# Fitting an antibody to a mixed polar and nonpolar surface

How do you cover a protein surface where greasy and polar side chains sit side by side? Burying a valine or leucine is usually favorable, but burying a serine or glutamine takes away its water, and the binder may have to supply a hydrogen bond in return. Our target, a surface antigen domain-containing protein from Hyphomicrobiales, poses this problem across a set of strands, a neighboring helix and a loop.

The target sequence: MEEMVDRSIVTNSIAPAKPATPAEAPDQTSDRNMVRNAVSAADLHAAAEQPTAWANTDTGATGVITAIKEVRAGDVICRQFQTSRQRFDGVALYNGEACTKGQGEWTLTRFNEGS

The starting antibody Fv: VH: QVQLQQSGADLVRPGASVKLSCTASGFTFDFNQDHWVKQRPEQGLEWIGRINEDLLIPKYAPKFQDKATLTADTSSNTAYLQLSSLTSEDTAVYYCGRNINFESWGQGTTLTVSS VL: DIVMTQSQKLMSTSVGDRVSITCKASQILAFLLAWYQQKPGQSPKPLIYLAALRYTGVPDRFTGSGSGTDFTLTINNVQSDDLADYFCLQSMSVPRTFGAGTKLELK

Folding the sequences together gives this model.
Amino acid sequence: MEEMVDRSIVTNSIAPAKPATPAEAPDQTSDRNMVRNAVSAADLHAAAEQPTAWANTDTGATGVITAIKEVRAGDVICRQFQTSRQRFDGVALYNGEACTKGQGEWTLTRFNEGS
Amino acid sequence: QVQLQQSGADLVRPGASVKLSCTASGFTFDFNQDHWVKQRPEQGLEWIGRINEDLLIPKYAPKFQDKATLTADTSSNTAYLQLSSLTSEDTAVYYCGRNINFESWGQGTTLTVSS
Amino acid sequence: DIVMTQSQKLMSTSVGDRVSITCKASQILAFLLAWYQQKPGQSPKPLIYLAALRYTGVPDRFTGSGSGTDFTLTINNVQSDDLADYFCLQSMSVPRTFGAGTKLELK
């Protein structure tokens, strides 16, 4: 249901780049959504026992959530996590955070590659 | 950054029990998983198990389920490995490690079981 | 249990050489493979995680490669300080399991 935008393409501003970086690759945006969904759905007891796999069939990326921890800040519940992300060009480790105020709606507040 | 300090060497008799400790200090912005490893020259390195300090849920290698008990005290950032019904096969160096990728290793505790 | 096999127990080398240490898993690991260095009387030192990523402070001459079941640690331009035991660790399945190790020594 994407007809709210007219059929002609807005030609000079496909997407705003995040800070001076080339536009975020569509695959990374799709993979972030997949990771958010996997993190929000995780069973913390099961995740404490072994890594939890995810796969994005739209992009071909896969990964394993290797660590997850739930913290509470007032009414906000956040899950801090670490996941690998494997693509055709290699593997990287990502650190991130997803938060909710309840009712099942989670927002990915951080998703950074590295250390 | 995270430093792991283990309890000192111990000499014990067969049939006894021993409790080894591992205390974390420094910046501990991590996932609070404490892992334990046994090292003997002829058998190499063997993973004993881990415990999540937040959930206090231990997981053991099957070989160690009846030998080892993992506990933790989150207020002091200390994890414990208790070994029961000691035999000469328990003579080894025991290491603690932090998180799944073992970013930090303790200095090791030498346990000698001698009649 | 996933069996980790390091087929060479001992490797002799010379300073300046390039050496490759192999580790084979009995099951696919999804890149959850790490390499460690250990010298006598010391704790293991982390080198590589996720098969190919170096820990902070590890020299560039250490490289990890491989996927699936076959993994390699390559040491370029071997230094005398690199003479140690090297072992792999899989973290895909409980129990986590180590390779038996490969000792690197001078010719």

All structures and effects described here come from a structure prediction model, and real binding may differ.

HC and LC mark the antibody's heavy and light chains, each numbered sequentially rather than by an antibody scheme. Every mutant is compared with the template, meaning the best design so far.

## The HC loops along the helix and strands

The predicted consequence of HC I57→Y is weaker binding. In the template, this CDR-H2 isoleucine rests against H45 on the target's helix. The mutant has no reliable modelled pose, so its contacts cannot tell us why the larger ring fares worse in this setting.

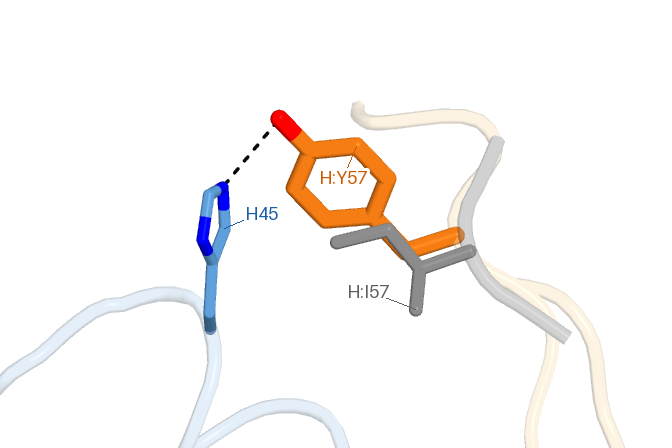
HC I57→Y beside target H45, with the old side chain in gray, the new one in orange and the target residue in blue. The close-ups each come from a single predicted structure, whose polar contacts are dashed; the text counts only contacts that most of the models share.

For the HC F29→H mutant, binding is expected to deteriorate sharply. The CDR-H1 phenylalanine only grazes target Q80, and the histidine version cannot be placed with confidence. So light a contact hardly explains the loss; perhaps the nonpolar ring helps shape its own loop.

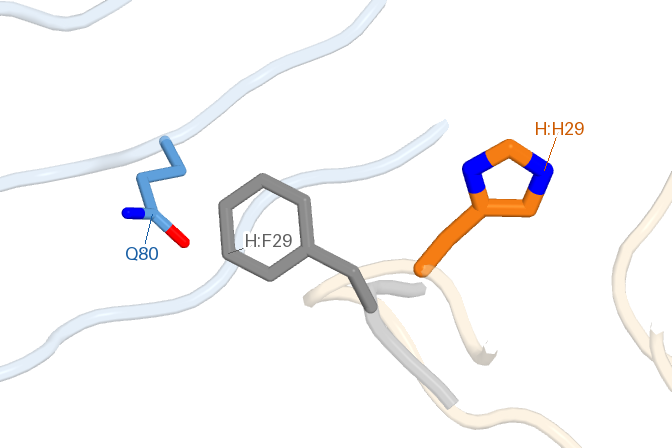
HC F29→H near target Q80, with the mutant laid onto the template's pose.

HC N32→V yields a looser predicted binder. The asparagine, also in CDR-H1, sits just within reach of target K69, while the mutant's pose is uncertain. Valine is branched and its side chain cannot form hydrogen bonds, which may make it a poor neighbor for the lysine's charged tip.

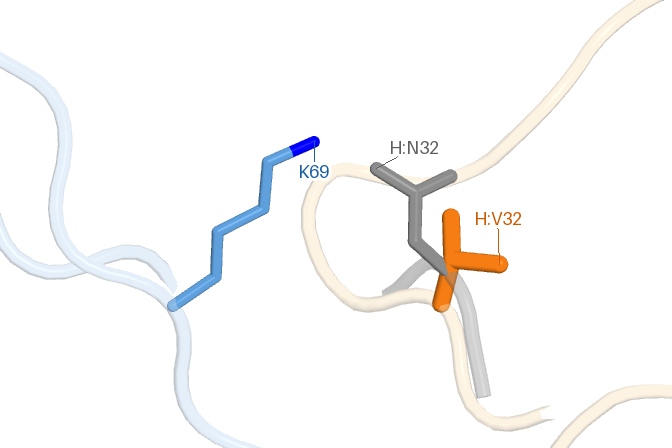
HC N32→V near target K69, with the mutant superimposed on the template's pose.

With HC N52→D, the computed result is a large loss of binding. This CDR-H2 asparagine brushes target A48, and no trustworthy pose emerges with aspartate. The shape hardly changes, so the new negative charge is a plausible culprit, especially with target E49 next along the helix.

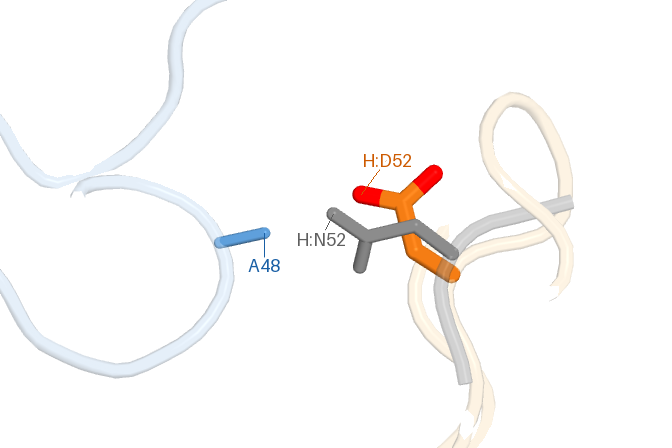
HC N52→D beside target A48.

## The center of the site and its flanks

LC L32→S has the predicted effect of greatly weakening binding. The CDR-L1 leucine lies against target P51 and V64, bridging the loop and a strand. The serine mutant has no dependable pose, but a small hydroxyl side chain probably cannot cover this nonpolar patch.

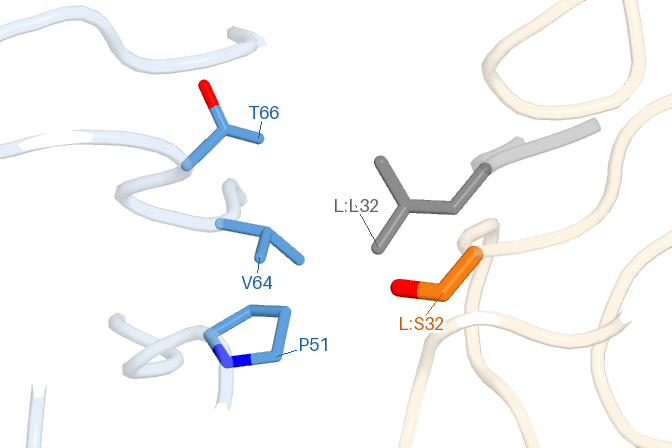
LC L32→S with target P51, V64 and T66.

For HC K59→E, modelled binding falls steeply. The CDR-H2 lysine makes glancing contact with target E49, and the mutant's placement is unresolved. Reversing the charge likely turns an attraction to that glutamate into repulsion, echoing the aspartate at HC 52.

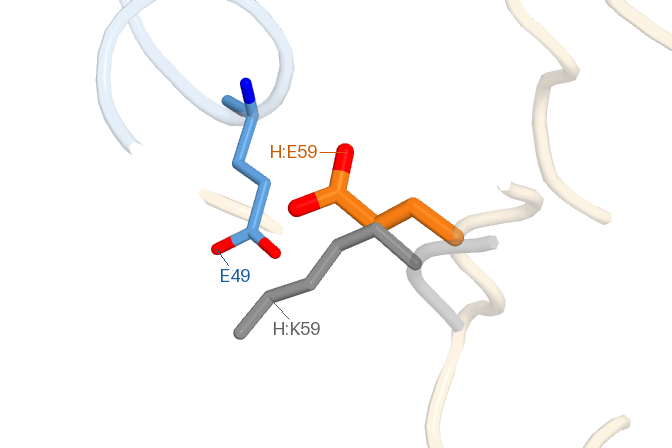
HC K59→E beside target E49.

Applied to the template, HC F31→Y gives a binder predicted to be much looser. This CDR-H1 phenylalanine nestles among target A67, I68 and K69 on one strand and Q80, F81 and Q82 on another. Tyrosine adds only a hydroxyl, yet the model no longer settles on a pose. The niche may lack either room or a hydrogen bond partner for that oxygen. The starting design remains the template.

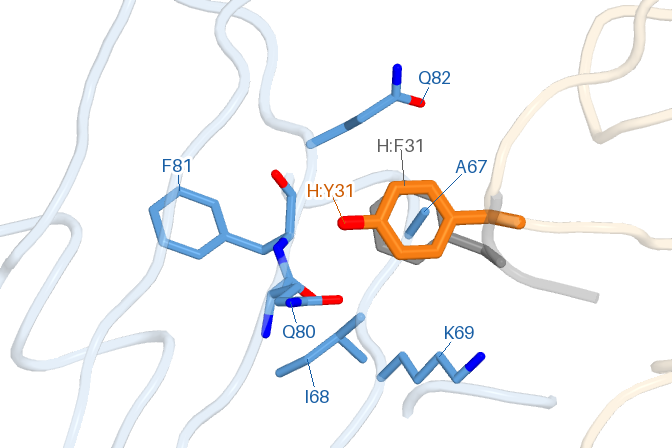
HC F31→Y among target A67, I68, K69, Q80, F81 and Q82.

## CDR-L1 and CDR-L3

When LC F31→H is examined, the result is a predicted gain in binding. Phenylalanine leans on target Q86 and V91. Histidine keeps those contacts, adds packing against target S84, and forms hydrogen bonds to both S84 and Q86. A flat ring with polar nitrogens seems to suit this patch, covering the valine while satisfying its polar neighbors.

Elsewhere, LC L32 picks up target T66 and LC M92 meets target V64, while the backbone hydrogen bond between HC D30 and target K69 disappears. This mutant becomes the template.

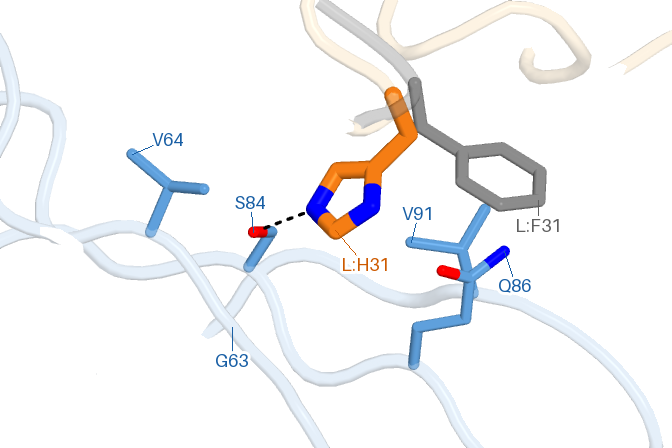
LC F31→H with target G63, V64, S84, Q86 and V91.

The expected consequence of LC S93→Y is stronger binding. Neither serine nor tyrosine keeps a steady contact with the target from this CDR-L3 position, so direct contacts do not explain the gain. The backbone hydrogen bond between HC D30 and target K69 returns, which could reflect a subtle change in how the antibody sits. The edit is carried forward alongside LC H31.

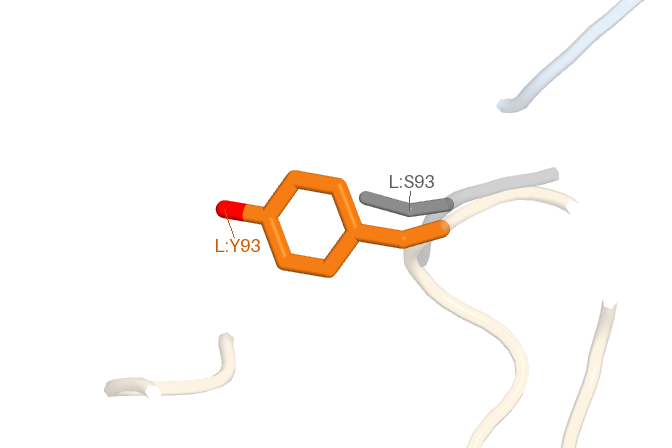
LC S93→Y, with no target residue close enough to draw.

## Around the target's helix and loop

For HC I57→Y on the updated template, predicted binding stays about the same. Tyrosine retains isoleucine's contact with target H45 and extends to E49, while LC V94 comes against target Q50. The added contacts bring no clear benefit, and isoleucine stays. The same edit does worse in the starting design, so its effect appears to depend on the rest of the antibody.

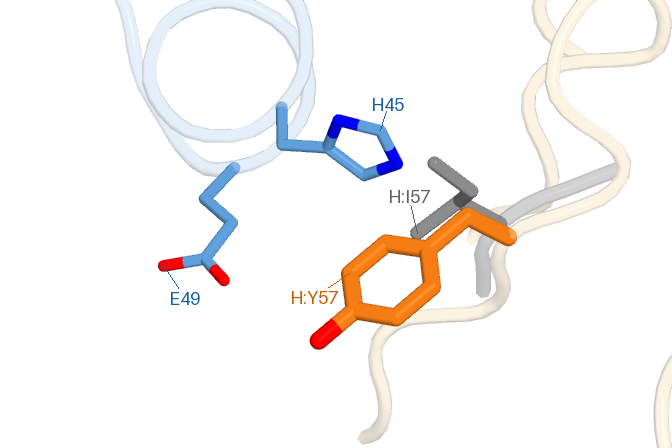
HC I57→Y with target H45 and E49.

LC L32→E produces a far looser binder in the model. Leucine covers target P51, V64 and T66; glutamate keeps only V64 of these and forms a hydrogen bond to target S84. HC F29 also settles against target Q80. These additions apparently cannot pay for lost packing and a charge on a nonpolar patch. Together with the serine mutant, this argues for hydrophobic bulk at LC 32, and leucine is retained.

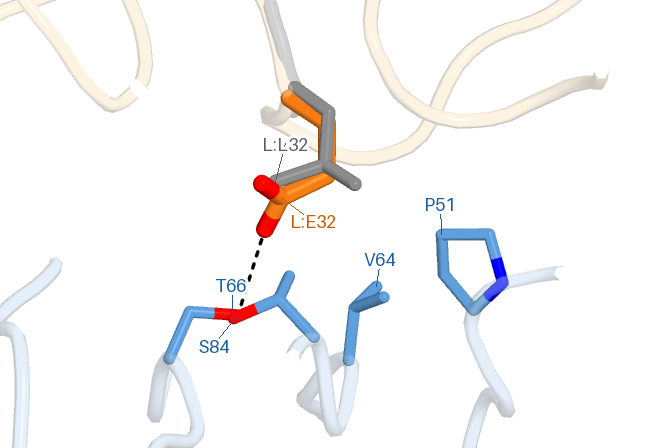
LC L32→E with target P51, V64, T66 and S84.

With LC S91→Y, computed binding shows a gain over the template. Both the old and new CDR-L3 side chains only skim target P51. The changes occur elsewhere: HC F29 now rests on target Q80, and HC I100 loses its contact with target T66. These shifts offer no clear explanation, though the larger ring might brace the antibody's own loops. LC Y91 joins the template.

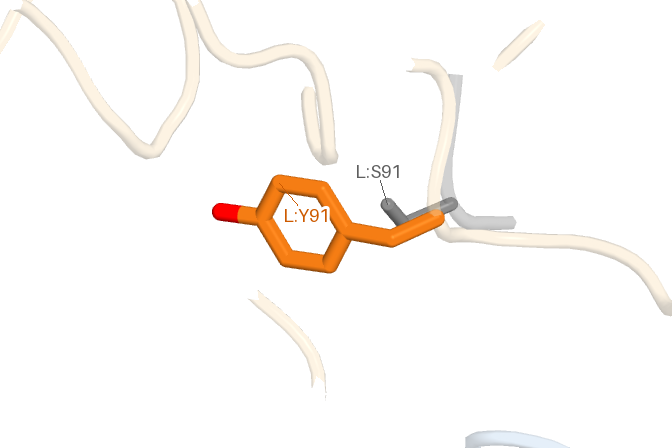
LC S91→Y, with no target residue near enough to be shown.

## CDR-H3 and CDR-L2

HC I100→H is predicted to weaken binding greatly. The CDR-H3 isoleucine sits against target P51. Histidine gives up that contact, lying instead against target T66 and A67 and forming a hydrogen bond to the T66 backbone. Nonpolar cover for the proline may be worth more than the new bond, a reading consistent with LC L32→E. The template keeps isoleucine.

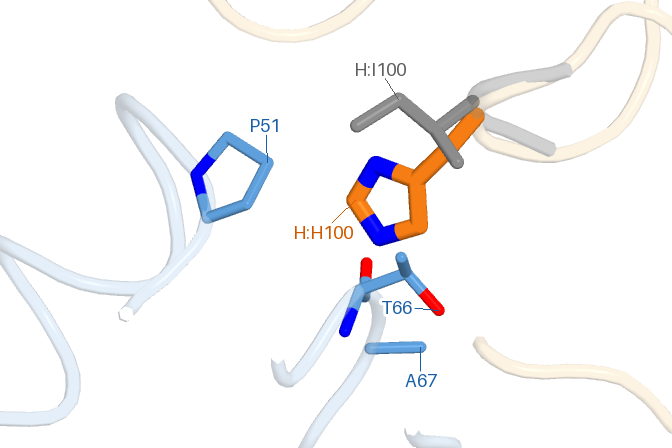
HC I100→H with target P51, T66 and A67.

For the HC N101→Y mutant, binding is expected to become much worse. Asparagine has no lasting target contact, and tyrosine only just reaches target L93, while HC F29 loses its packing against target Q80. The contacts say little about so large a drop, but extra bulk might disturb CDR-H3 or the antibody's seating. The edit is dropped.

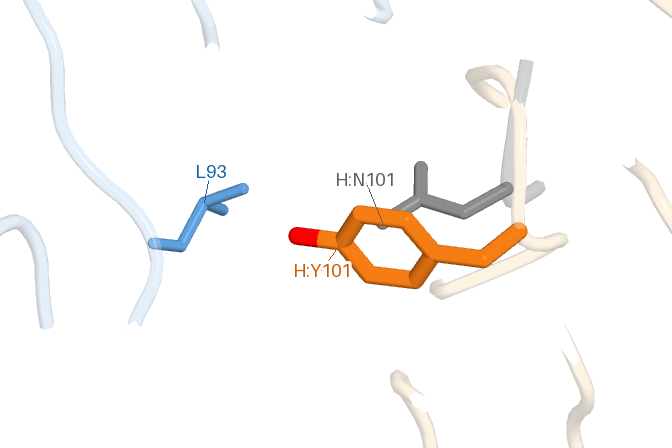
HC N101→Y near target L93.

LC L53→N leaves the antibody with a looser predicted hold. The CDR-L2 leucine covers target V91 and A92, whereas asparagine trades that packing for a hydrogen bond to the V91 backbone. On this nonpolar stretch of strand, the bond probably does not make up for the lost hydrophobic contact. Leucine stays.

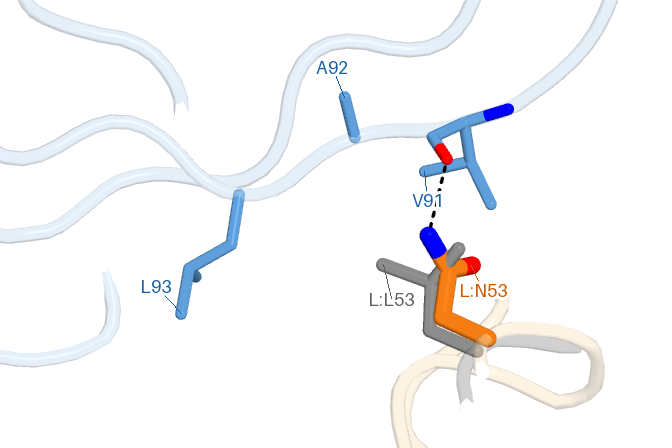
LC L53→N with target V91, A92 and L93.

## The whole interface

The best design combines LC F31→H, LC S93→Y and LC S91→Y with an unchanged HC. It has a confidently modelled interface and is predicted to bind far better than the starting antibody.

Its sequence: VH: QVQLQQSGADLVRPGASVKLSCTASGFTFDFNQDHWVKQRPEQGLEWIGRINEDLLIPKYAPKFQDKATLTADTSSNTAYLQLSSLTSEDTAVYYCGRNINFESWGQGTTLTVSS VL: DIVMTQSQKLMSTSVGDRVSITCKASQILAHLLAWYQQKPGQSPKPLIYLAALRYTGVPDRFTGSGSGTDFTLTINNVQSDDLADYFCLQYMYVPRTFGAGTKLELK

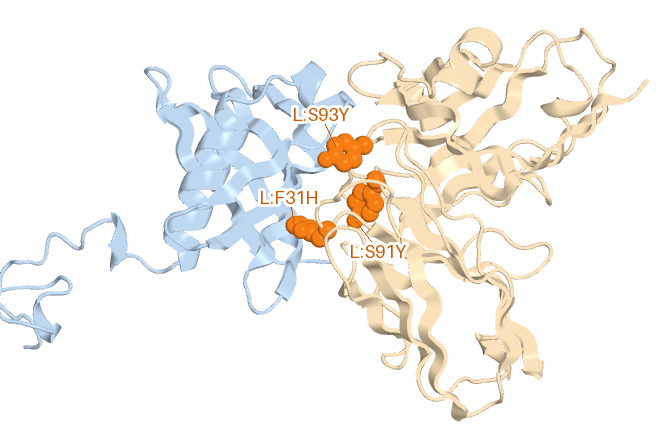
The final complex, with the target in pale blue, the binder in pale orange and the side chains that differ from the start as orange spheres.

The predictions favor hydrophobic side chains over the target's nonpolar patches. LC L32 and HC I100 cover target P51, LC L32 and M92 meet target V64, and LC Y49, L50 and L53 line the target strand from V91 to L93. HC F31 fills the niche between target A67–K69 and Q80–Q82, where phenylalanine is strongly preferred to tyrosine.

Polar groups are favored where they have partners and preserve packing. The clearest case is LC H31, which forms hydrogen bonds to target S84 and Q86 while still covering V91. In the final model, HC N32 and D30 form hydrogen bonds with target K69, HC R50 bonds to the backbone of target A48, and HC K59 makes a salt bridge with target E49. Tyrosines at LC 91 and 93 are also favored, apparently for indirect reasons.

The predictions disfavor acidic residues at HC 52 and 59, histidine at HC 29, valine at HC 32 and tyrosine at HC 101, and they show no benefit from tyrosine at HC 57. Above all, they argue against giving up hydrophobic packing to gain a hydrogen bond, a trade that fares poorly at LC 32, LC 53 and HC 100.